# Designing an antibody against an RHS repeat protein

The surface this antibody covers is built mostly from β-strands, with aromatic and aliphatic side chains lying alongside lysines and aspartates. It belongs to an RHS repeat protein from Fusobacteriia, and the sequence here may represent just one domain. Every structure and binding effect below, however plausible, is a computed prediction and has not been measured.

Target: MEKNPKKIVIKDKDQNIKSIQEYKYNEYGDPILFKKIDGMGETLVHWIYEYRYDNSKRKTMMKISDMGADKETIMEYEY

Starting antibody Fv: VH: EVQLQQSGAELVKPGASVKLSCTASGFTGLPFEVHWVKQRPEKGLEWIGRIYLIIGSTKYDPKFQDKATITADTSSNTAYLQLSSLTSEDTAVYYCAGQGIVALDYWGQGTTLTVSS VL: DIQMTQSPASLSASVGETVTITCRASGNADDDVAWYQQKQGKSPQLLVYNADNLADGVPSRFSGSGSGTQYSLKINSLQPEDFGSYYCQHGDYYSSTFGGGTKLEIK

Predicted structure:
């Protein structure tokens, strides 16, 4: 489950770090950052999230920016 | 709990193209990779490639780069596998699989593609 | 890309026996190895990830081991429900490759 991990560290048998996955969330519990870093410290994935909400605090828009590829994806939600 | 639902069986003629689908449910906006895997009758598993569902970033096994195109529709959380210039070698079951943290934890039920004249 | 050579291709064993399936990587796989079970007519299911971690719900009679270029899946005290096909997989951020598979049949 659950739910909102902040950091996952994957290690080999010698306790050396193979990768790190980092997450941040806003006050509504929606992700605002995802970052994947390899065991040599190189960033493999770096996504930044932005949202809009209606008066009932439901998402109406999510924008994900892929900082490594300088690309954006926008999803819009209708209720 | 993530679930993957694949489109139904396809019977197509050589030379045609086909587009198979895999719809994911039960996940949040966190990164989710959908992988495509080929299995010919009585053969093993072959990795075709993968896509990050929302962003659309792909990677392919080199031997499928000219055969397969993986796309996604973010509004429906659906990944697609398009196979072109079909031959009898493309007759197989095609699985989509979802990556958990490091491995393929979630598997669709498979779609049987038959290429026959 | 790292290629996985899996052996044996087929294996017959009796209930209660211990079996071992191996995969050799063409280069250092850095423990990025998973094992899957596929029963006849079904989708594959994850058994082991990161070479030696059991997936949730997998019986403790399964174990993975290995490092570098040599990896193994061991099934202790084989049960009737264990027969089927087994695949190793090397996969990282850049690419993925399956081994050729092992068909495990009950004698």
């Amino acid at each position: 489950m659950e739910k909102n991990p902040k950091k996952i560290v994957i290690k080999d048998k010698d306790q050396n770090i193979k990768s790190i996955q980092e997450y941040k969330y806003n006050e509504y519990g929606d992700p605002i950052l995802f970052k994947k870093i390899d065991g040599m410290g190189e960033t493999l994935v770096h996504w930044i999230y932005e949202y809009r909400y209606d008066n009932s605090k439901r998402k109406t828009m999510m924008k994900i920016s892929d900082m490594g590829a300088d690309k954006e994806t926008i999803m819009e939600y209708e209720y | 709990e993530v679930q993957l639902q694949q489109s139904g069986a396809e019977l197509v003629k050589p030379g045609a193209s086909v587009k198979l689908s895999c719809t994911a449910s039960g996940f949040t906006g966190l990164p989710f990779e959908v992988h495509w895997v080929k299995q010919r009758p009585e053969k093993g598993l072959e990795w075709i490639g993968r896509i990050y569902l929302i962003i659309g970033s792909t990677k392919y096994d080199p031997k499928f780069q000219d055969k397969a195109t993986i796309t996604a529709d973010t509004s429906s959380n659906t990944a697609y596998l398009q196979l072109s210039s079909l031959t009898s070698e493309d007759t197989a079951v095609y699985y989509c699989a979802g990556q958990g943290i490091v491995a393929l934890d979630y598997w669709g039920q498979g779609t049987t593609l038959t290429v026959s004249s | 890309d790292i290629q996985m050579t899996q052996s044996p291709a087929s294996l017959s064993a009796s209930v209660g026996e211990t079996v071992t399936i191996t995969c050799r990587a063409s280069g250092n796989a850095d423990d990025d190895v998973a094992w899957y079970q596929q029963k006849q007519g079904k989708s594959p299911q994850l058994l082991v990830y990161n070479a030696d971690n059991l997936a949730d719900g997998v019986p403790s009679r399964f174990s993975g081991s290995g490092s570098g270029t040599q990896y193994s899946l061991k099934i202790n005290s084989l049960q009737p429900e264990d027969f089927g096909s087994y695949y190793c997989q090397h996969g990282d951020y850049y690419s993925s490759t399956f081994g050729g598979g092992t068909k495990l049949e009950i004698k």

Antibody residues are marked HC for the heavy chain or LC for the light chain, and unmarked residues belong to the target. Numbering runs sequentially along each chain. Each design is made from, and compared with, the best one so far, called the parent.

## 1. HC P31R

How does HC P31R change affinity for the target?

Prediction: It probably lowers it, and the starting design remains the parent.

HC Pro31, in CDR-H1, rests against the aromatic rings of Phe34 and Trp47. With arginine there, the complex cannot be modelled reliably, so its new contacts are unknown. A long, charged side chain may be a poor substitute for a compact ring that both fits this surface and stiffens the loop.

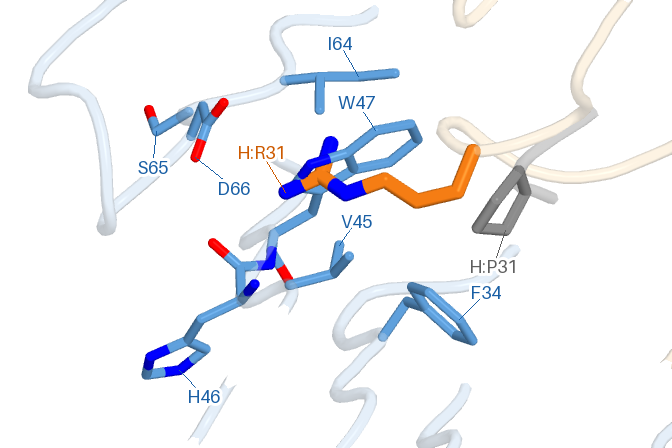
HC P31R is laid onto the parent's pose near Phe34, Trp47 and Ile64, with the old side chain gray, the new one orange and target residues blue. Here and below, any dashes link polar atoms that lie close in one sampled model; the text follows the consensus of the predictions, so the two can differ.

## 2. HC I54L

If only changes that improve binding are kept, does HC I54L qualify?

Prediction: It qualifies; binding goes up, and this design becomes the parent.

In CDR-H2, HC Ile54 touches Ile64. Leucine keeps that contact, reaches Trp47 and forms a backbone hydrogen bond to Thr73, while framework residue HC Thr74 shifts from Met75 to Thr73. The two side chains are isomers, so shape is the likely explanation: leucine branches farther from the backbone and seems to fit this hydrophobic patch better.

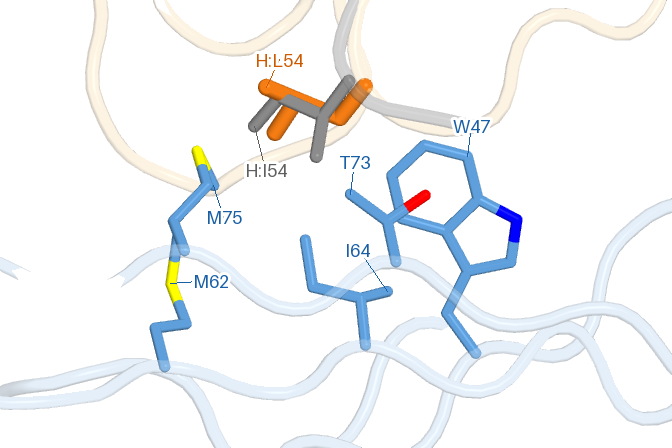
HC I54L is shown with Trp47, Met62, Ile64, Thr73 and Met75.

## 3. HC L30D

Would you agree that HC L30D makes a better binder than the parent?

Prediction: Disagree; it binds worse, and the change is dropped.

HC Leu30, in CDR-H1, lies against Tyr23 and the target's Pro31. Aspartate gives up that packing and only grazes Met1, Trp47 and Tyr49. HC Leu54 also loses Trp47, and LC Asn50 loses a hydrogen bond to Lys18. A short carboxylate is costly to remove from water, and these rings probably offer it little in return.

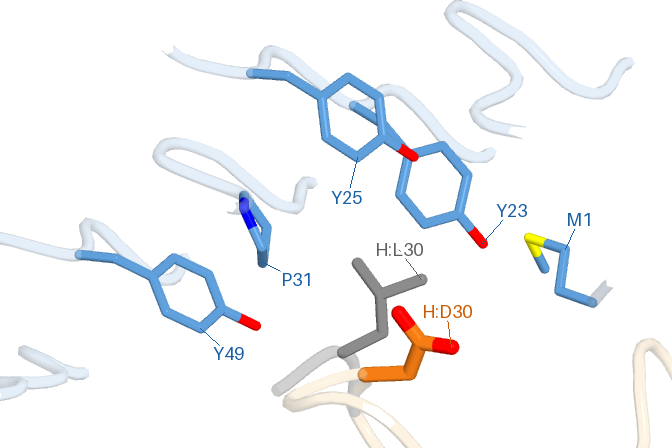
HC L30D is shown with the target's Met1, Tyr23, Tyr25, Pro31 and Tyr49.

## 4. HC L54V

Is binding up, down or flat after HC L54V?

Prediction: Down, so leucine stays.

Valine retains Ile64 but loses Trp47 and the backbone hydrogen bond to Thr73. HC Tyr52 gains a hydrogen bond to Lys36, while HC Thr74 leaves Thr73 and both LC Asp31 and LC Asn50 lose hydrogen bonds to Lys18. Like the original isoleucine, valine branches right beside the backbone and misses Trp47, which suggests that hydrophobicity alone is not enough here.

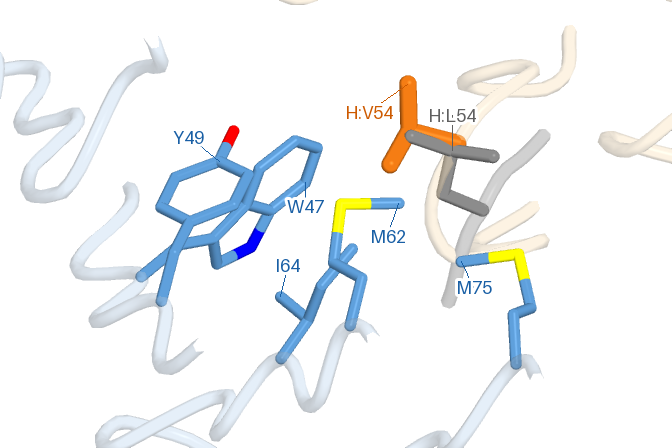
HC L54V is shown with Trp47, Tyr49, Met62, Ile64 and Met75.

## 5. LC D32T

Is the interaction with the target likely to be reinforced by LC D32T?

Prediction: No, it is likely undermined, and the parent stands.

LC Asp32, in CDR-L1, forms a salt bridge with Lys18. Neutral threonine hardly reaches that lysine. The hydrogen bond from LC Asn50 to Lys18 and the packing of HC Leu54 against Trp47 also disappear, and LC Asp31 ends up near the similarly charged Asp12. The negative charge at LC 32 appears to help anchor this side of the interface.

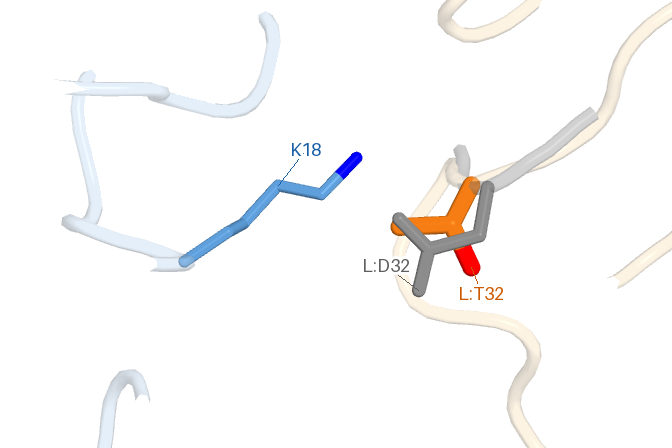
LC D32T is shown with Lys18.

## 6. LC D30N

In which direction does LC D30N push binding?

Prediction: Upward, and the change is carried forward.

LC Asp30, also in CDR-L1, packs against Lys18 and hydrogen-bonds to it through the backbone, but its carboxylate sits close to Asp12. Asparagine is nearly the same shape and keeps the Lys18 contacts without the charge, so the gain probably comes from relieving repulsion. Neighboring aspartates in one loop can do very different jobs, depending on what each faces.

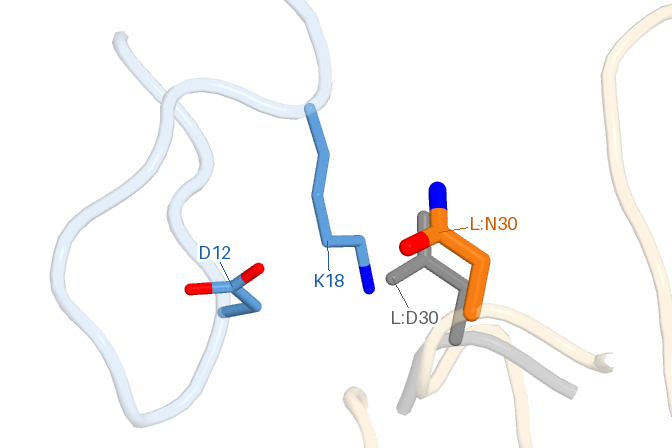
LC D30N is shown with Asp12 and Lys18.

## 7. HC I101S

What does HC I101S do to affinity?

Prediction: It probably lowers it, so isoleucine is retained.

From CDR-H3, HC Ile101 packs against Met1 and Ile8 and makes a backbone hydrogen bond to Gln21. Serine loses all of this and merely brushes Gln21 and Lys36. It is probably too small and polar to cover the nonpolar surface that isoleucine buries.

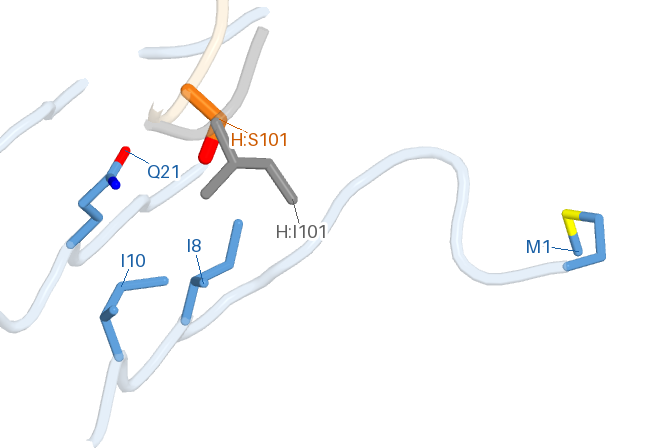
HC I101S is shown with Met1, Ile8, Ile10 and Gln21.

## 8. HC E33K, HC I55G and LC N50V

Do HC E33K, HC I55G and LC N50V together earn a place by improving binding?

Prediction: They do not; binding falls sharply, and none is kept.

In the parent, HC Glu33 in CDR-H1 forms a salt bridge with Lys36. HC Ile55 in CDR-H2 touches Trp47, Ile64, Asp66, Lys71 and Glu72, and LC Asn50 in CDR-L2 hydrogen-bonds to Lys18 and the backbone of Lys11.

The new design yields no dependable model of the complex. Lysine could repel Lys36, glycine has no side chain to pack, and valine's side chain cannot hydrogen-bond, but the blame cannot be divided among them.

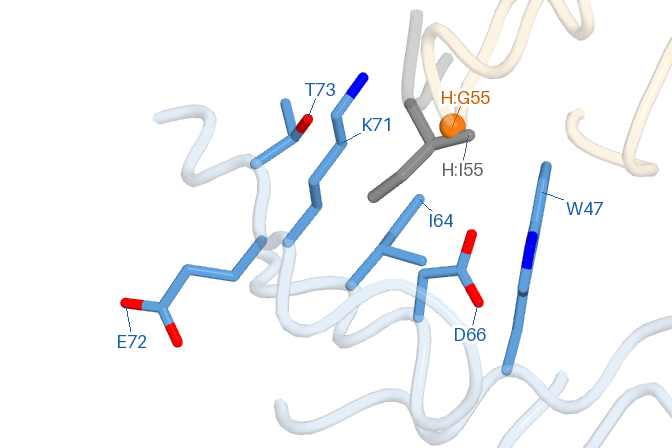
HC I55G is laid onto the parent's pose with Trp47, Ile64, Asp66, Lys71, Glu72 and Thr73.

## 9. LC D31I

Suppose someone claims that LC D31I binds better than the parent. Do you agree?

Prediction: Disagree; it binds worse, and the parent is unchanged.

LC Asp31, in CDR-L1, forms a salt bridge with Lys13, hydrogen-bonds to that residue's backbone and uses its own backbone to bond with Lys18. Isoleucine replaces these links with packing against Asp12 and Lys18. LC Asn50 also loses its hydrogen bonds to Lys11 and Lys18, and LC Gly66 its backbone bond to Lys13. This polar network seems to need a hydrogen-bonding side chain at LC 31.

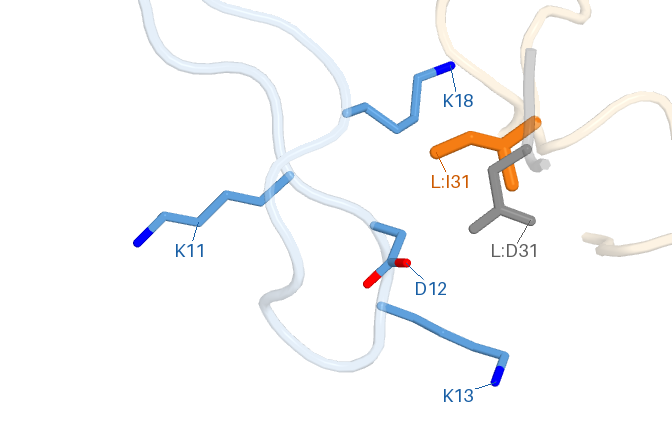
LC D31I is shown with Lys11, Asp12, Lys13 and Lys18.

## 10. LC D52K

After LC D52K, is binding up, down or flat?

Prediction: Down, and aspartate stays.

LC Asp52, in CDR-L2, lies against Lys13 and forms a salt bridge with it. The replacement lysine makes only faint contact, and Lys13 also loses its salt bridge to LC Asp31 and its hydrogen bond to the backbone of LC Gly66. Facing one positive charge with another probably unsettles Lys13 and its other partners.

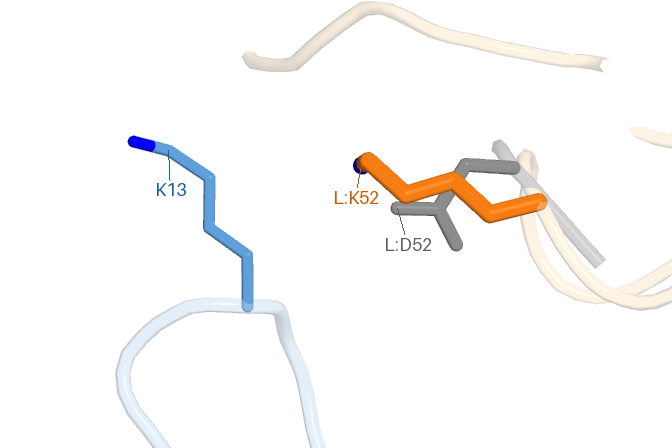
LC D52K is shown with Lys13.

## 11. HC F32L and HC G100L

Are HC F32L and HC G100L together likely to reinforce the interaction?

Prediction: Yes, likely reinforced, and both pass into the new parent.

HC 32, in CDR-H1, has no lasting contact with the target as either phenylalanine or leucine. HC Gly100, in CDR-H3, has none either, but leucine there reaches Met1. Meanwhile HC Pro31 gains Tyr23, and HC Leu30 loses the target's Pro31. The added hydrophobic packing may help, as may a reshaped CDR-H1; neither change is tested alone, so the credit belongs to the pair.

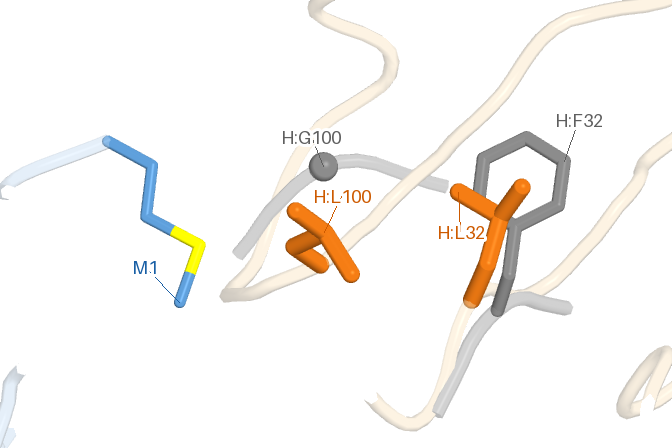
HC G100L and HC F32L are shown with Met1.

## 12. HC G29W

Which way does HC G29W push binding?

Prediction: Downward, so glycine remains.

HC Gly29, in CDR-H1, makes a backbone hydrogen bond to Tyr49. Tryptophan preserves it and adds packing against Met62 and Met75, while LC Asp31 gains contact with Lys18. These contacts do not explain the decline. One possibility is that the loop needs a backbone shape that glycine adopts more easily.

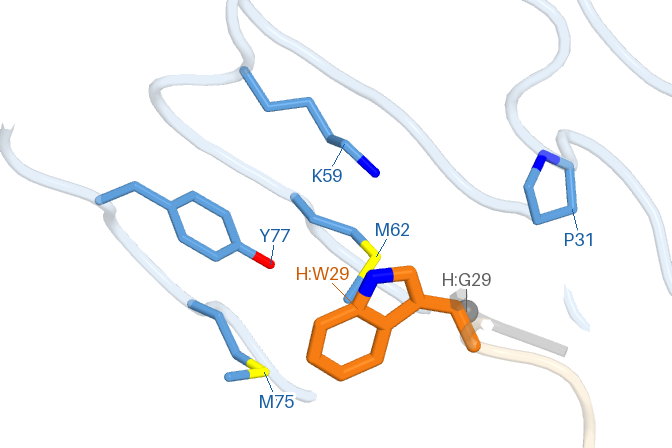
HC G29W is shown with the target's Pro31, Lys59, Met62, Met75 and Tyr77.

## 13. HC Y52L

How does affinity respond to HC Y52L?

Prediction: It probably drops a great deal, and the change is discarded.

HC Tyr52, in CDR-H2, spans Val45 and Trp47, whereas leucine touches only Trp47. The losses spread: HC Glu33 gives up its salt bridge with Lys36, HC Pro31 leaves Tyr23 and HC Ile55 leaves Glu72. The broad, flat tyrosine ring may both cover the target and help position the surrounding loops.

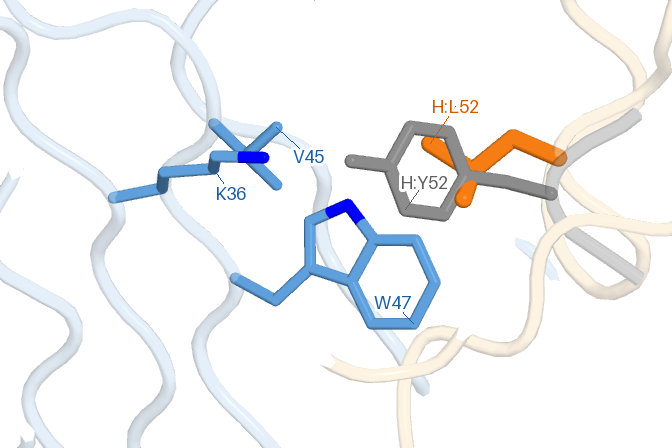
HC Y52L is shown with Lys36, Val45 and Trp47.

## 14. HC L30Y, HC P31I and HC I101M

With improved binding as the requirement, does the combination of HC L30Y, HC P31I and HC I101M qualify?

Prediction: It does not; binding goes far down, and the parent stands.

In the parent, HC Leu30 touches Tyr23, and HC Pro31 nestles against Tyr23, Phe34 and Trp47. HC Ile101 packs against Met1 and Ile8, with a backbone hydrogen bond to Gln21. After the changes, the antibody cannot be placed on the target with confidence. All the replacements are largely hydrophobic, so altered shape or loop geometry is a plausible cause, though no single change can be blamed.

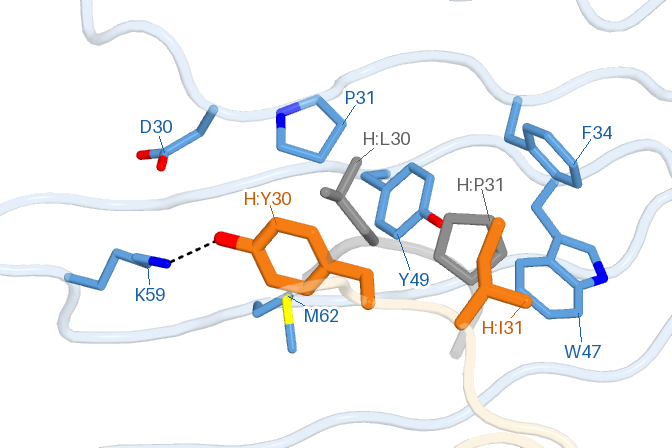
HC L30Y and HC P31I are shown with the target's Asp30, Pro31, Phe34, Trp47, Tyr49, Lys59 and Met62.

## 15. HC I55V, LC D31E and LC Y93F

Would you agree that HC I55V, LC D31E and LC Y93F together give a better binder than the parent?

Prediction: Agree, it binds better, and all three are kept.

Valine at HC 55 holds on to Trp47 and Ile64, gives up Asp66 and Glu72, and adds a backbone hydrogen bond to Lys71. Glutamate at LC 31 preserves the hydrogen bonds to Lys13 and Lys18, and trades the Lys13 salt bridge for packing against Asp12 and Lys13. In CDR-L3, phenylalanine at LC 93 covers Leu44 and Val45 as tyrosine does.

Elsewhere, LC Ser67 gains contact with Lys13, which loses its salt bridge to LC Asp52 and its hydrogen bond to LC Gly66. HC Ile101 loses its bond to Gln21. These conservative changes may refine the fit, but the mixed gains and losses do not reveal which one helps.

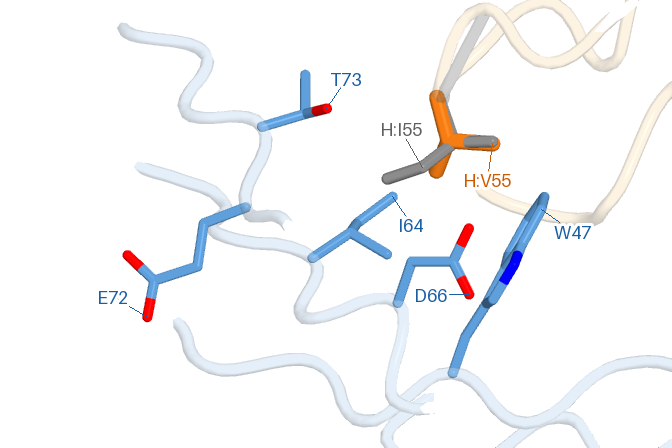
HC I55V is shown with Trp47, Ile64, Asp66, Glu72 and Thr73.

## The best design overall

Design 15 is the best, with a confidently modelled interface and predicted binding far better than the start. It carries HC F32L, I54L, I55V and G100L, along with LC D30N, D31E and Y93F.

Final antibody Fv: VH: EVQLQQSGAELVKPGASVKLSCTASGFTGLPLEVHWVKQRPEKGLEWIGRIYLLVGSTKYDPKFQDKATITADTSSNTAYLQLSSLTSEDTAVYYCAGQLIVALDYWGQGTTLTVSS VL: DIQMTQSPASLSASVGETVTITCRASGNANEDVAWYQQKQGKSPQLLVYNADNLADGVPSRFSGSGSGTQYSLKINSLQPEDFGSYYCQHGDFYSSTFGGGTKLEIK

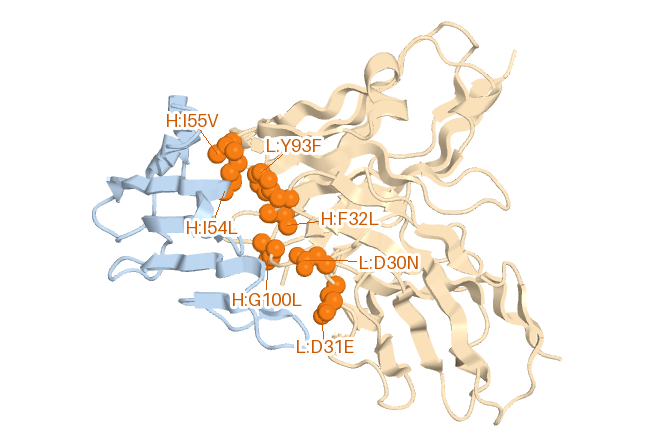
The whole final complex is shown with the target pale blue, the antibody pale orange and the side chains that differ from the start as orange spheres.

## What this target wants from a binder

Around Trp47, the predictions favor closely fitted hydrophobic side chains: proline at HC 31, tyrosine at HC 52, leucine at HC 54 and a compact aliphatic residue such as valine at HC 55. They also favor leucine at HC 30 against Tyr23 and isoleucine at HC 101 against Met1 and Ile8. In the best model, HC Leu100 on Met1, HC Val102 on Ile10 and LC Phe93 on Leu44 and Val45 extend this nonpolar cover.

Along the stretch from Lys11 to Lys18, the predictions favor carefully placed polar groups. These are aspartate at LC 32 for Lys18, neutral asparagine at LC 30 near Asp12, and an acidic residue at LC 31 that can hydrogen-bond to the backbone of Lys13. LC Asn50 supports the same network.

The models argue against charged or small polar residues at the hydrophobic contacts, like charges facing Asp12 or Lys13, and trading the ring at HC 52 for leucine. Extra bulk is no guarantee either: at HC 29, glycine is predicted to bind better than a tryptophan that touches more of the target.